Engineer: The target is the Rho-GAP domain of gacII, a Rho GTPase-activating protein from Dictyostelium discoideum. Its sequence: TTIVKIGTPKNVVLLTKWLDANGAIKEEGVFRVNGNTTTMEQIKKNFSQGKDDLTKYTSADIHSMAGCLKFILRELPEPIFTWDFYPIFIKIQCLQDESRKLFFLKMLIHGLPYTSRTLVFQLFGFLSKFSVHQDQNKMTPKNLATVFAPNVLRPKKEEDNFQLMNNQDSIGVIETLIEEFQYIS

The starting nanobody: QVQLVESGGGLVQPGGSLRLSCAASGSDFSQRRHGWYRQAPGKQRELVAHITLTGVPYYADSVKGRFTISRDNAKNTVYLQMNSLKPEDTAVYYCNEGRLGSSRGGGGGGGGYESWGQGTQVTVSS

Structure prediction before any mutation:
Amino acid sequence: TTIVKIGTPKNVVLLTKWLDANGAIKEEGVFRVNGNTTTMEQIKKNFSQGKDDLTKYTSADIHSMAGCLKFILRELPEPIFTWDFYPIFIKIQCLQDESRKLFFLKMLIHGLPYTSRTLVFQLFGFLSKFSVHQDQNKMTPKNLATVFAPNVLRPKKEEDNFQLMNNQDSIGVIETLIEEFQYIS
Amino acid sequence: QVQLVESGGGLVQPGGSLRLSCAASGSDFSQRRHGWYRQAPGKQRELVAHITLTGVPYYADSVKGRFTISRDNAKNTVYLQMNSLKPEDTAVYYCNEGRLGSSRGGGGGGGGYESWGQGTQVTVSS
Repeated sequence: TTIVKIGTPKNVVLLTKWLDANGAIKEEGVFRVNGNTTTMEQIKKNFSQGKDDLTKYTSADIHSMAGCLKFILRELPEPIFTWDFYPIFIKIQCLQDESRKLFFLKMLIHGLPYTSRTLVFQLFGFLSKFSVHQDQNKMTPKNLATVFAPNVLRPKKEEDNFQLMNNQDSIGVIETLIEEFQYIS
Repeated sequence: QVQLVESGGGLVQPGGSLRLSCAASGSDFSQRRHGWYRQAPGKQRELVAHITLTGVPYYADSVKGRFTISRDNAKNTVYLQMNSLKPEDTAVYYCNEGRLGSSRGGGGGGGGYESWGQGTQVTVSS
């Protein structure tokens, strides 16, 4: 039996596709409501064993899959926005000119390494759809950013990660990317 | 001292139309995002429409196809054209203005909170 790392782009894509196919966009509190711990551990264990067949799970498992997506994003070898770009994103968020801020965010996103850029477009295209249906799922761009930022936009060192958990700038970056995705992409 | 003043509300029959206006002052209007929210009695405030910094509109599913958000930078005013009104649209409508990534005012440039108007009542009744 081969044990594999579960923080992979493939698994991120699998989970976003499963969530799309199983009605997550209309699920109240998705990404905020906790999943079932036993189900989440089973999904993670299956992924670690190379078992990526998700067909046995149903809409009853949406919150568990959502929790796994957040976990897998955090377990990527490098955050999807990369270690090197983190401080640049934070600096851009501090700009006073909103038009310039948005332009630089777009340029920085398009300047990401290919794999990172591709995954960012897939993830944020996915998340922006949820914000369009916030009247049903109750997840605003700010709500989504609050739960996703610590998993995707973080510094390399542990002490900087602690700052990130309390740092509203990273939440602001993610909120902007969700809200302005049509311009950014 | 951002001020947002809504107008254009009133009583209208089902199927009718209203145009709401929100005049903004005290901010750099072109550097902001704008939205319309509503709150019916006993319900939480909900997003109706918003327009991004770059002018891209977004609508709640319940109003899509019936409502149109727009803005006039020369008049510092955001509008909500409401057509084919239904009794379910009855609510106090609020105008909102904010900065990009307007979380709780961290390192993103000081007082980055959202500003709200006082609201205008829309009542759809036969």

Where is the site?

Analyst: On a largely helical, acidic surface that includes a short loop. Numbering runs sequentially along each chain, not by an antibody scheme. All structures and binding effects here are computed, not measured. Substitutions are in the nanobody, and the parent is the best design so far.

Engineer: Is Q31R+R33P+L53V predicted to bind worse than the parent?

Analyst: Yes, far worse. In the parent, Q31 hydrogen-bonds to target E98 and S99, R33 forms salt bridges with target E175 and E179, and L53 rests against target E98 and L102. The variant has no reliable pose, so blame cannot be assigned.

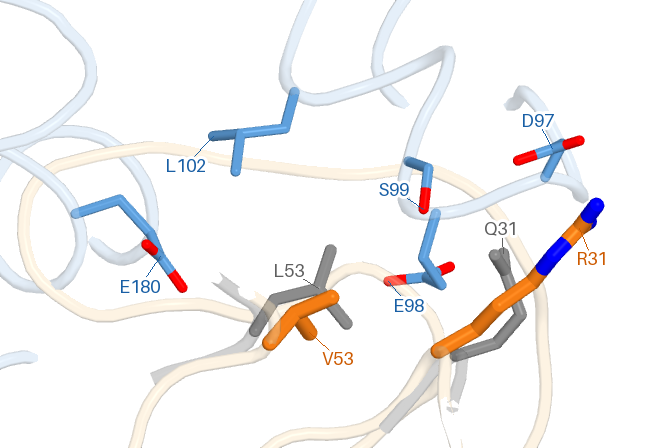
Q31R and L53V overlaid on the parent's pose near target E98, S99 and L102, with old side chains gray, new ones orange and target residues blue. In every panel, a dashed line is a polar contact in that particular model; the text goes by what most predictions agree on, which may be fewer bonds.

Engineer: With R33S+V56W+G108Y, would predicted binding suffer?

Analyst: Yes, severely, and the docking becomes uncertain. Serine cannot keep R33's salt bridges, while large rings may crowd the spots where V56 meets target Q182 and G108 grazes target C94.

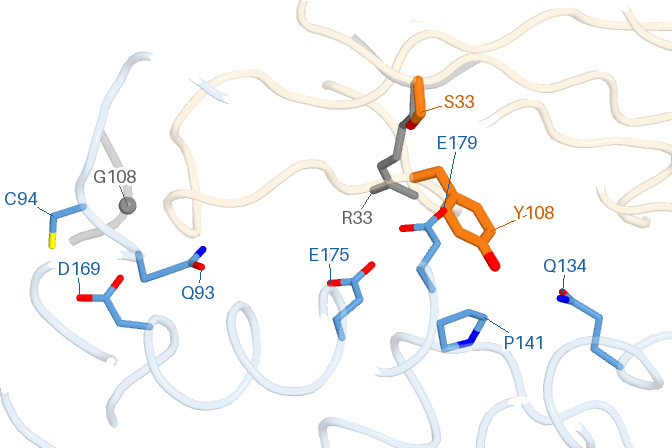
G108Y and R33S overlaid on the parent's pose near target C94, E175 and E179.

Engineer: Does R33K+S102G+G109L improve or worsen modelled binding?

Analyst: It improves it and becomes the parent. The pose shifts, with K33 in CDR1 keeping both salt bridges. In CDR3, G102 only brushes the target and L109 has no lasting contact. No single substitution can take the credit.

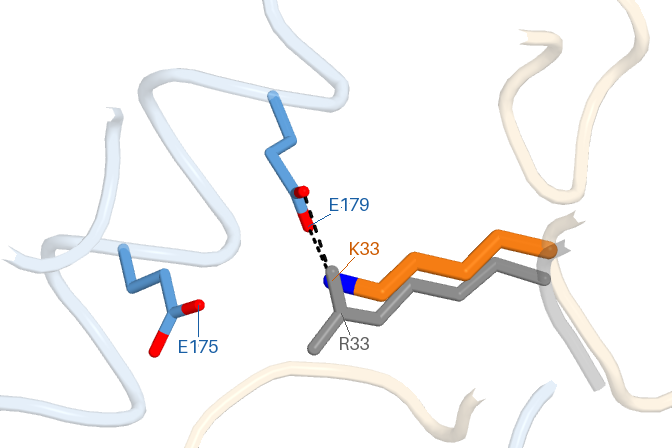
R33K beside target E175 and E179.

Engineer: Is L100G predicted to be better, worse or the same?

Analyst: Worse. L100 in CDR3 nestles against target E98, L102, T176 and E180, whereas glycine merely skims E98. The pose moves and K33 loses target E175, suggesting that leucine's nonpolar bulk anchors the loop.

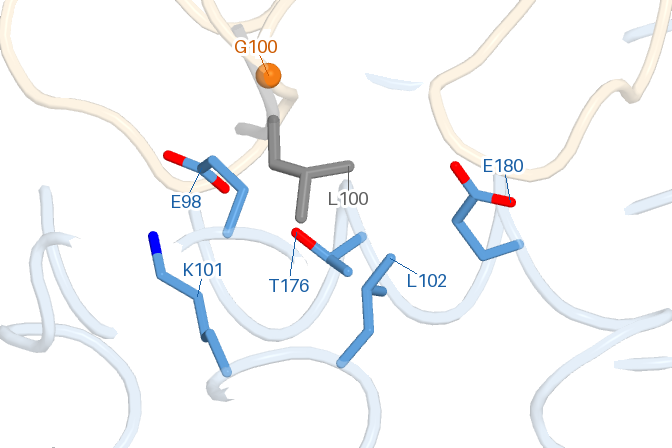
L100G among target E98, L102, T176 and E180.

Engineer: Is S30H+L100K+S103K a stronger or weaker binder in the prediction?

Analyst: Much weaker. K100 loses leucine's packing, K103 loses serine's hydrogen bond to target E98, and H30 hardly reaches target S99. The pose shifts too. Added positive charge apparently is not enough, even on an acidic surface.

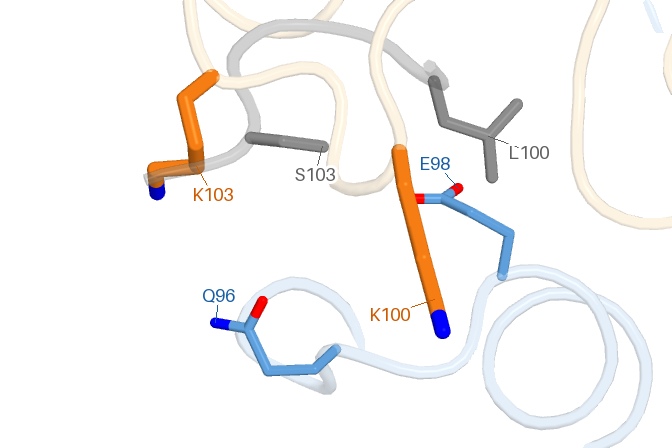
L100K and S103K near target Q96 and E98, with the parent overlaid on the new pose.

Engineer: Would L100A+G102L+S103T leave predicted binding unaffected?

Analyst: No, it would drop. Of leucine's partners, A100 keeps only target E98, which T103 still hydrogen-bonds. In a shifted pose, the nanobody's new L102 lies against target K101, V173 and T176, seemingly without making up the loss.

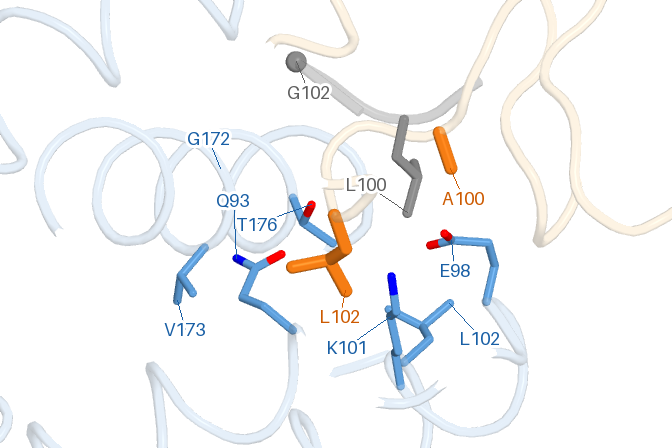
G102L and L100A near target E98, K101, V173 and T176, with the parent overlaid on the new pose.

Engineer: Is Y58R expected to bind worse than the parent?

Analyst: No, better, so it is carried forward. Y58 in CDR2 leans on target V132 and hydrogen-bonds to the backbone of target E179. Arginine makes only glancing contacts, which don't explain the gain, though its charge may suit nearby E179.

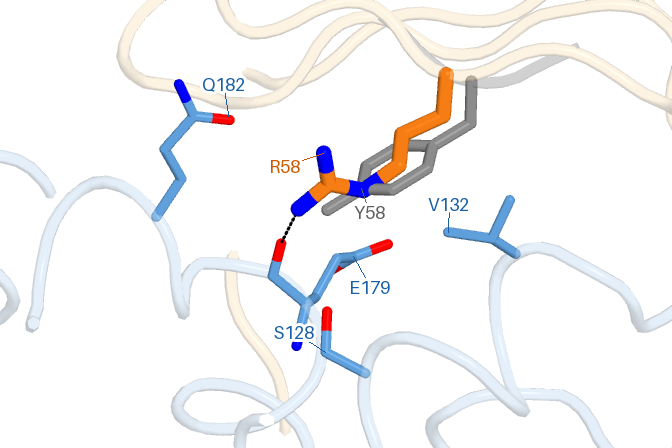
Y58R near target S128, V132, E179 and Q182.

Engineer: Would R32Y+T52I+Y59F hurt modelled binding?

Analyst: Yes, badly. I52 adds packing on target E179 to that on E180, but Y32 and F59 lose their predecessors' faint contacts, and V56 leaves target Q182. Isoleucine may be a poor match for two carboxylates, though it is not tested alone.

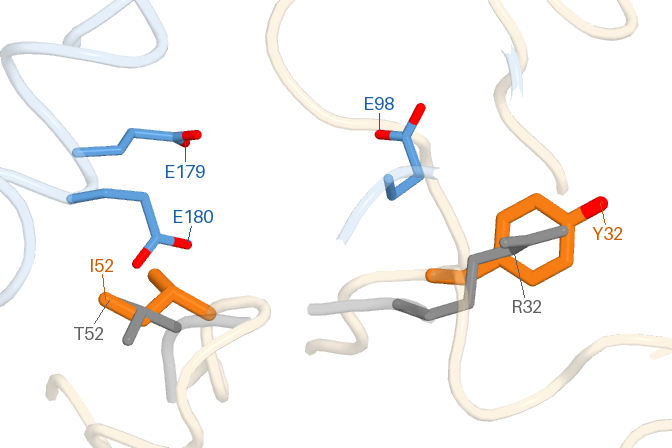
T52I and R32Y near target E98, E179 and E180.

Engineer: Does L53R+V56D+Y59G help or harm predicted binding?

Analyst: It harms it greatly, leaving no dependable pose. L53 and V56 supply nonpolar packing against target E98 and Q182, and charged replacements may fit poorly there. Glycine at 59 could also loosen the backbone.

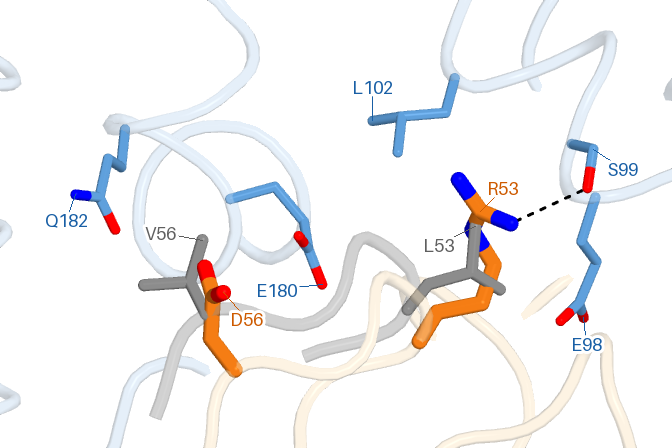
L53R and V56D near target E98, E180 and Q182.

Engineer: Is Q31N+H50N+L53N computed to be better, worse or the same?

Analyst: Far worse, again without a trustworthy pose. Shortening Q31 may put target E98 and S99 out of reach, replacing H50 risks its hydrogen bond to target E179, and N53 gives up a hydrophobic side chain.

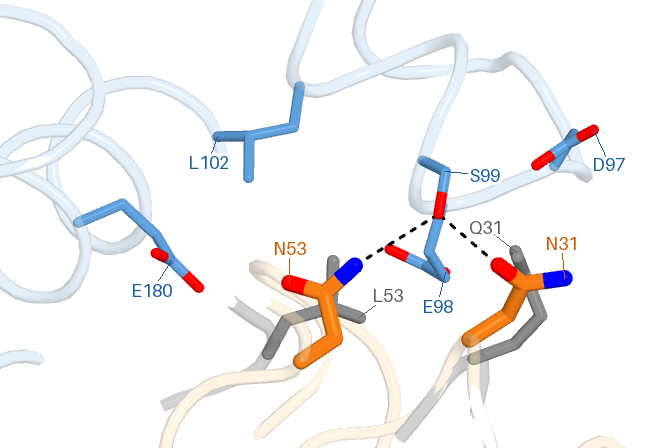
Q31N and L53N near target E98, S99 and L102.

Engineer: Is D28I+T52N+L53M a stronger or weaker predicted binder?

Analyst: Stronger, and it is the new parent. Where T52 only rests on target E180, N52 hydrogen-bonds to it and to the E179 backbone. Flexible M53 extends leucine's packing from target E98 to S99 and L102. R58 gains contacts with target S131 and Q134, while position 28 stays off the interface. The gain belongs to the set.

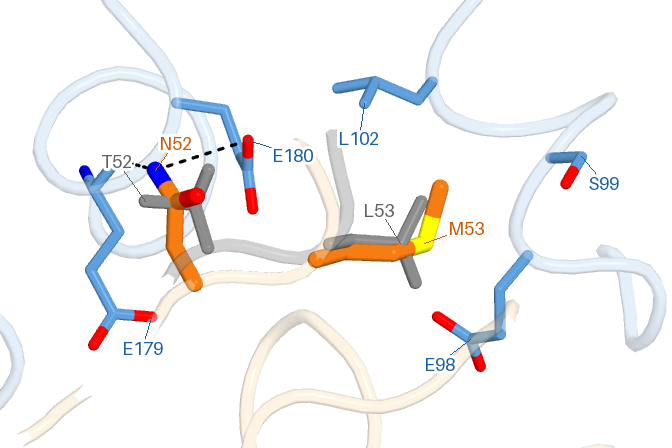
L53M and T52N against target E98, S99, L102, E179 and E180.

Engineer: Would Q31H+M53N+R99H leave modelled binding unchanged?

Analyst: No, it would fall sharply, and no clear pose emerges. All three original residues meet target E98: Q31 through a hydrogen bond to its backbone, M53 through packing and R99 through a salt bridge. Mostly neutral histidine is probably a poor substitute for that arginine.

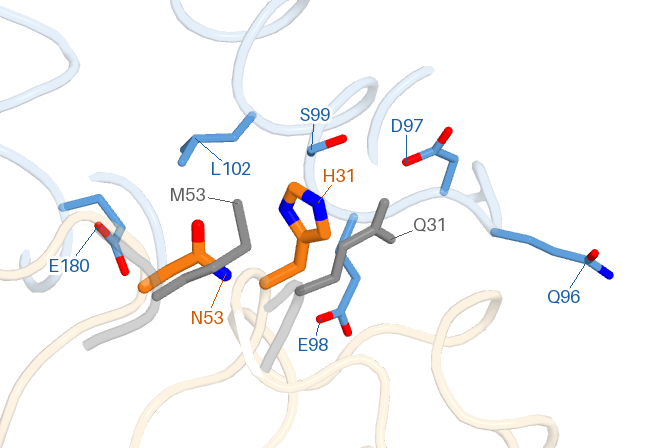
Q31H and M53N near target D97, E98, S99 and L102.

Engineer: Is K33S+N52S+G107L predicted to be worse than the parent?

Analyst: Yes, by a wide margin. S33 loses both salt bridges, S52 keeps only the hydrogen bond to target E180, and L107 finds no stable partner. R58 also loses its salt bridge to target E179, so the network around that glutamate thins considerably.

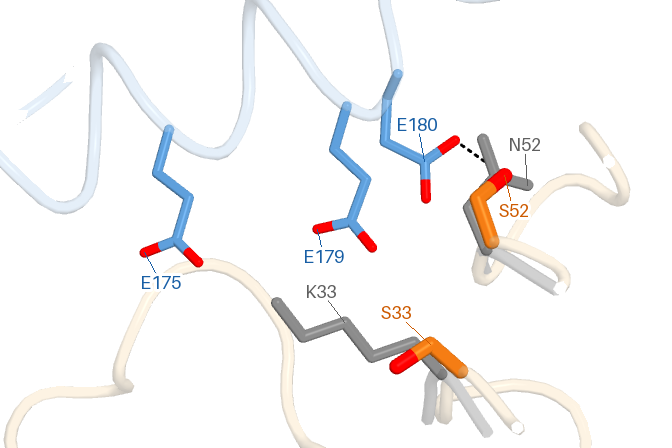
N52S and K33S near target E175, E179 and E180.

Engineer: With K33R alone, would predicted binding suffer?

Analyst: Yes, it would. Arginine keeps both salt bridges, and H50 and N52 gain contacts with target E179, but R58 loses its bonds to target Q134 and E179. Lysine's smaller tip may let positions 33 and 58 share that glutamate.

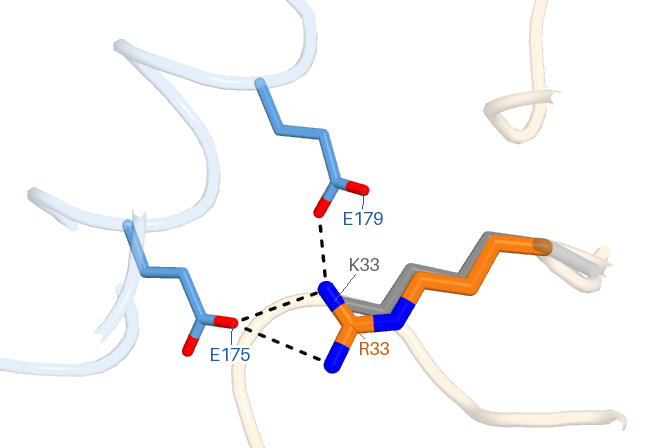
K33R beside target E175 and E179.

Engineer: Does R32K+R58H+R99L improve or worsen computed binding?

Analyst: It worsens it greatly. H58 just grazes target V132, losing arginine's contacts with S131, Q134, P141 and E179. L99 still rests on target E98 but cannot form the salt bridge, and K32 makes no steady contact. Losing two charge pairs is a plausible cause.

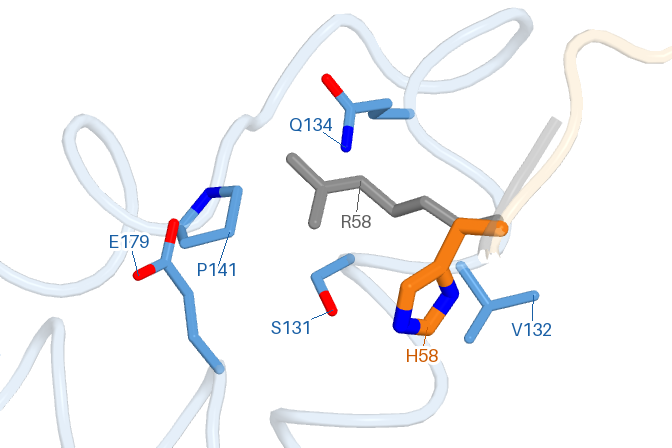
R58H near target S131, V132, Q134, P141 and E179.

Engineer: Is N52T+M53I+R58N predicted to be better, worse or the same?

Analyst: Much worse. T52 lacks asparagine's hydrogen bonds, branched I53 keeps target L102 but loses E98 and S99, and short N58 scarcely reaches the target. K33 also loses its salt bridge to target E175.

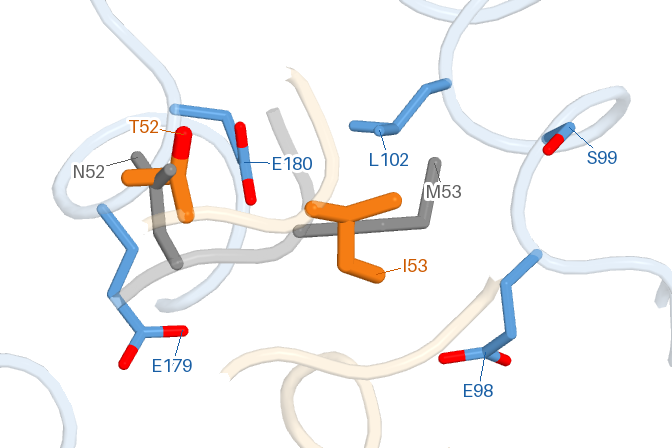
M53I and N52T near target E98, S99, L102, E179 and E180.

Engineer: Which design comes out best overall?

Analyst: The one carrying D28I+R33K+T52N+L53M+Y58R+S102G+G109L, predicted to bind far better than the start, with a confidently modelled interface: QVQLVESGGGLVQPGGSLRLSCAASGSIFSQRKHGWYRQAPGKQRELVAHINMTGVPRYADSVKGRFTISRDNAKNTVYLQMNSLKPEDTAVYYCNEGRLGGSRGGGGLGGGYESWGQGTQVTVSS

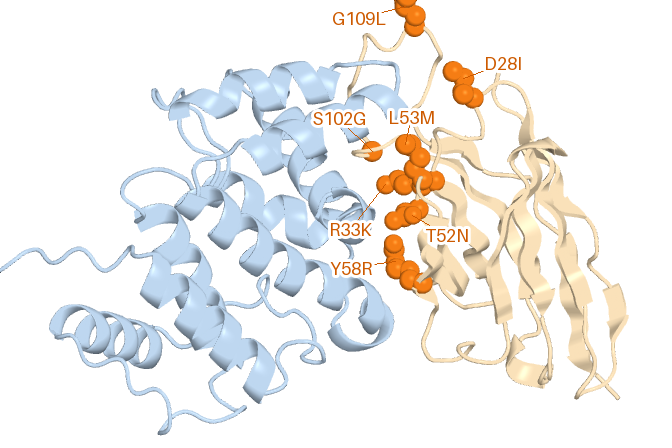
The final complex, with the target pale blue, the nanobody pale orange and side chains that differ from the start as orange spheres.

Engineer: What does this target want from a binder?

Analyst: The predictions favor well-placed positive charges: nanobody K33 at target E175 and E179, R58 at E179, and R99 at E98. They favor hydrogen-bonding amides, with Q31 at target D97, E98 and S99, and N52 at E179 and E180. They also favor nonpolar packing from M53 and L100 around target E98 and L102.

The preferences at 33, 58 and 100 are firmest, since single substitutions test them, while the others are inferred from combinations. The predictions argue against shrinking L100, placing charged or polar side chains at 53 or 100, removing the charges at 33, 58 or 99, and using arginine rather than lysine at 33 alongside R58.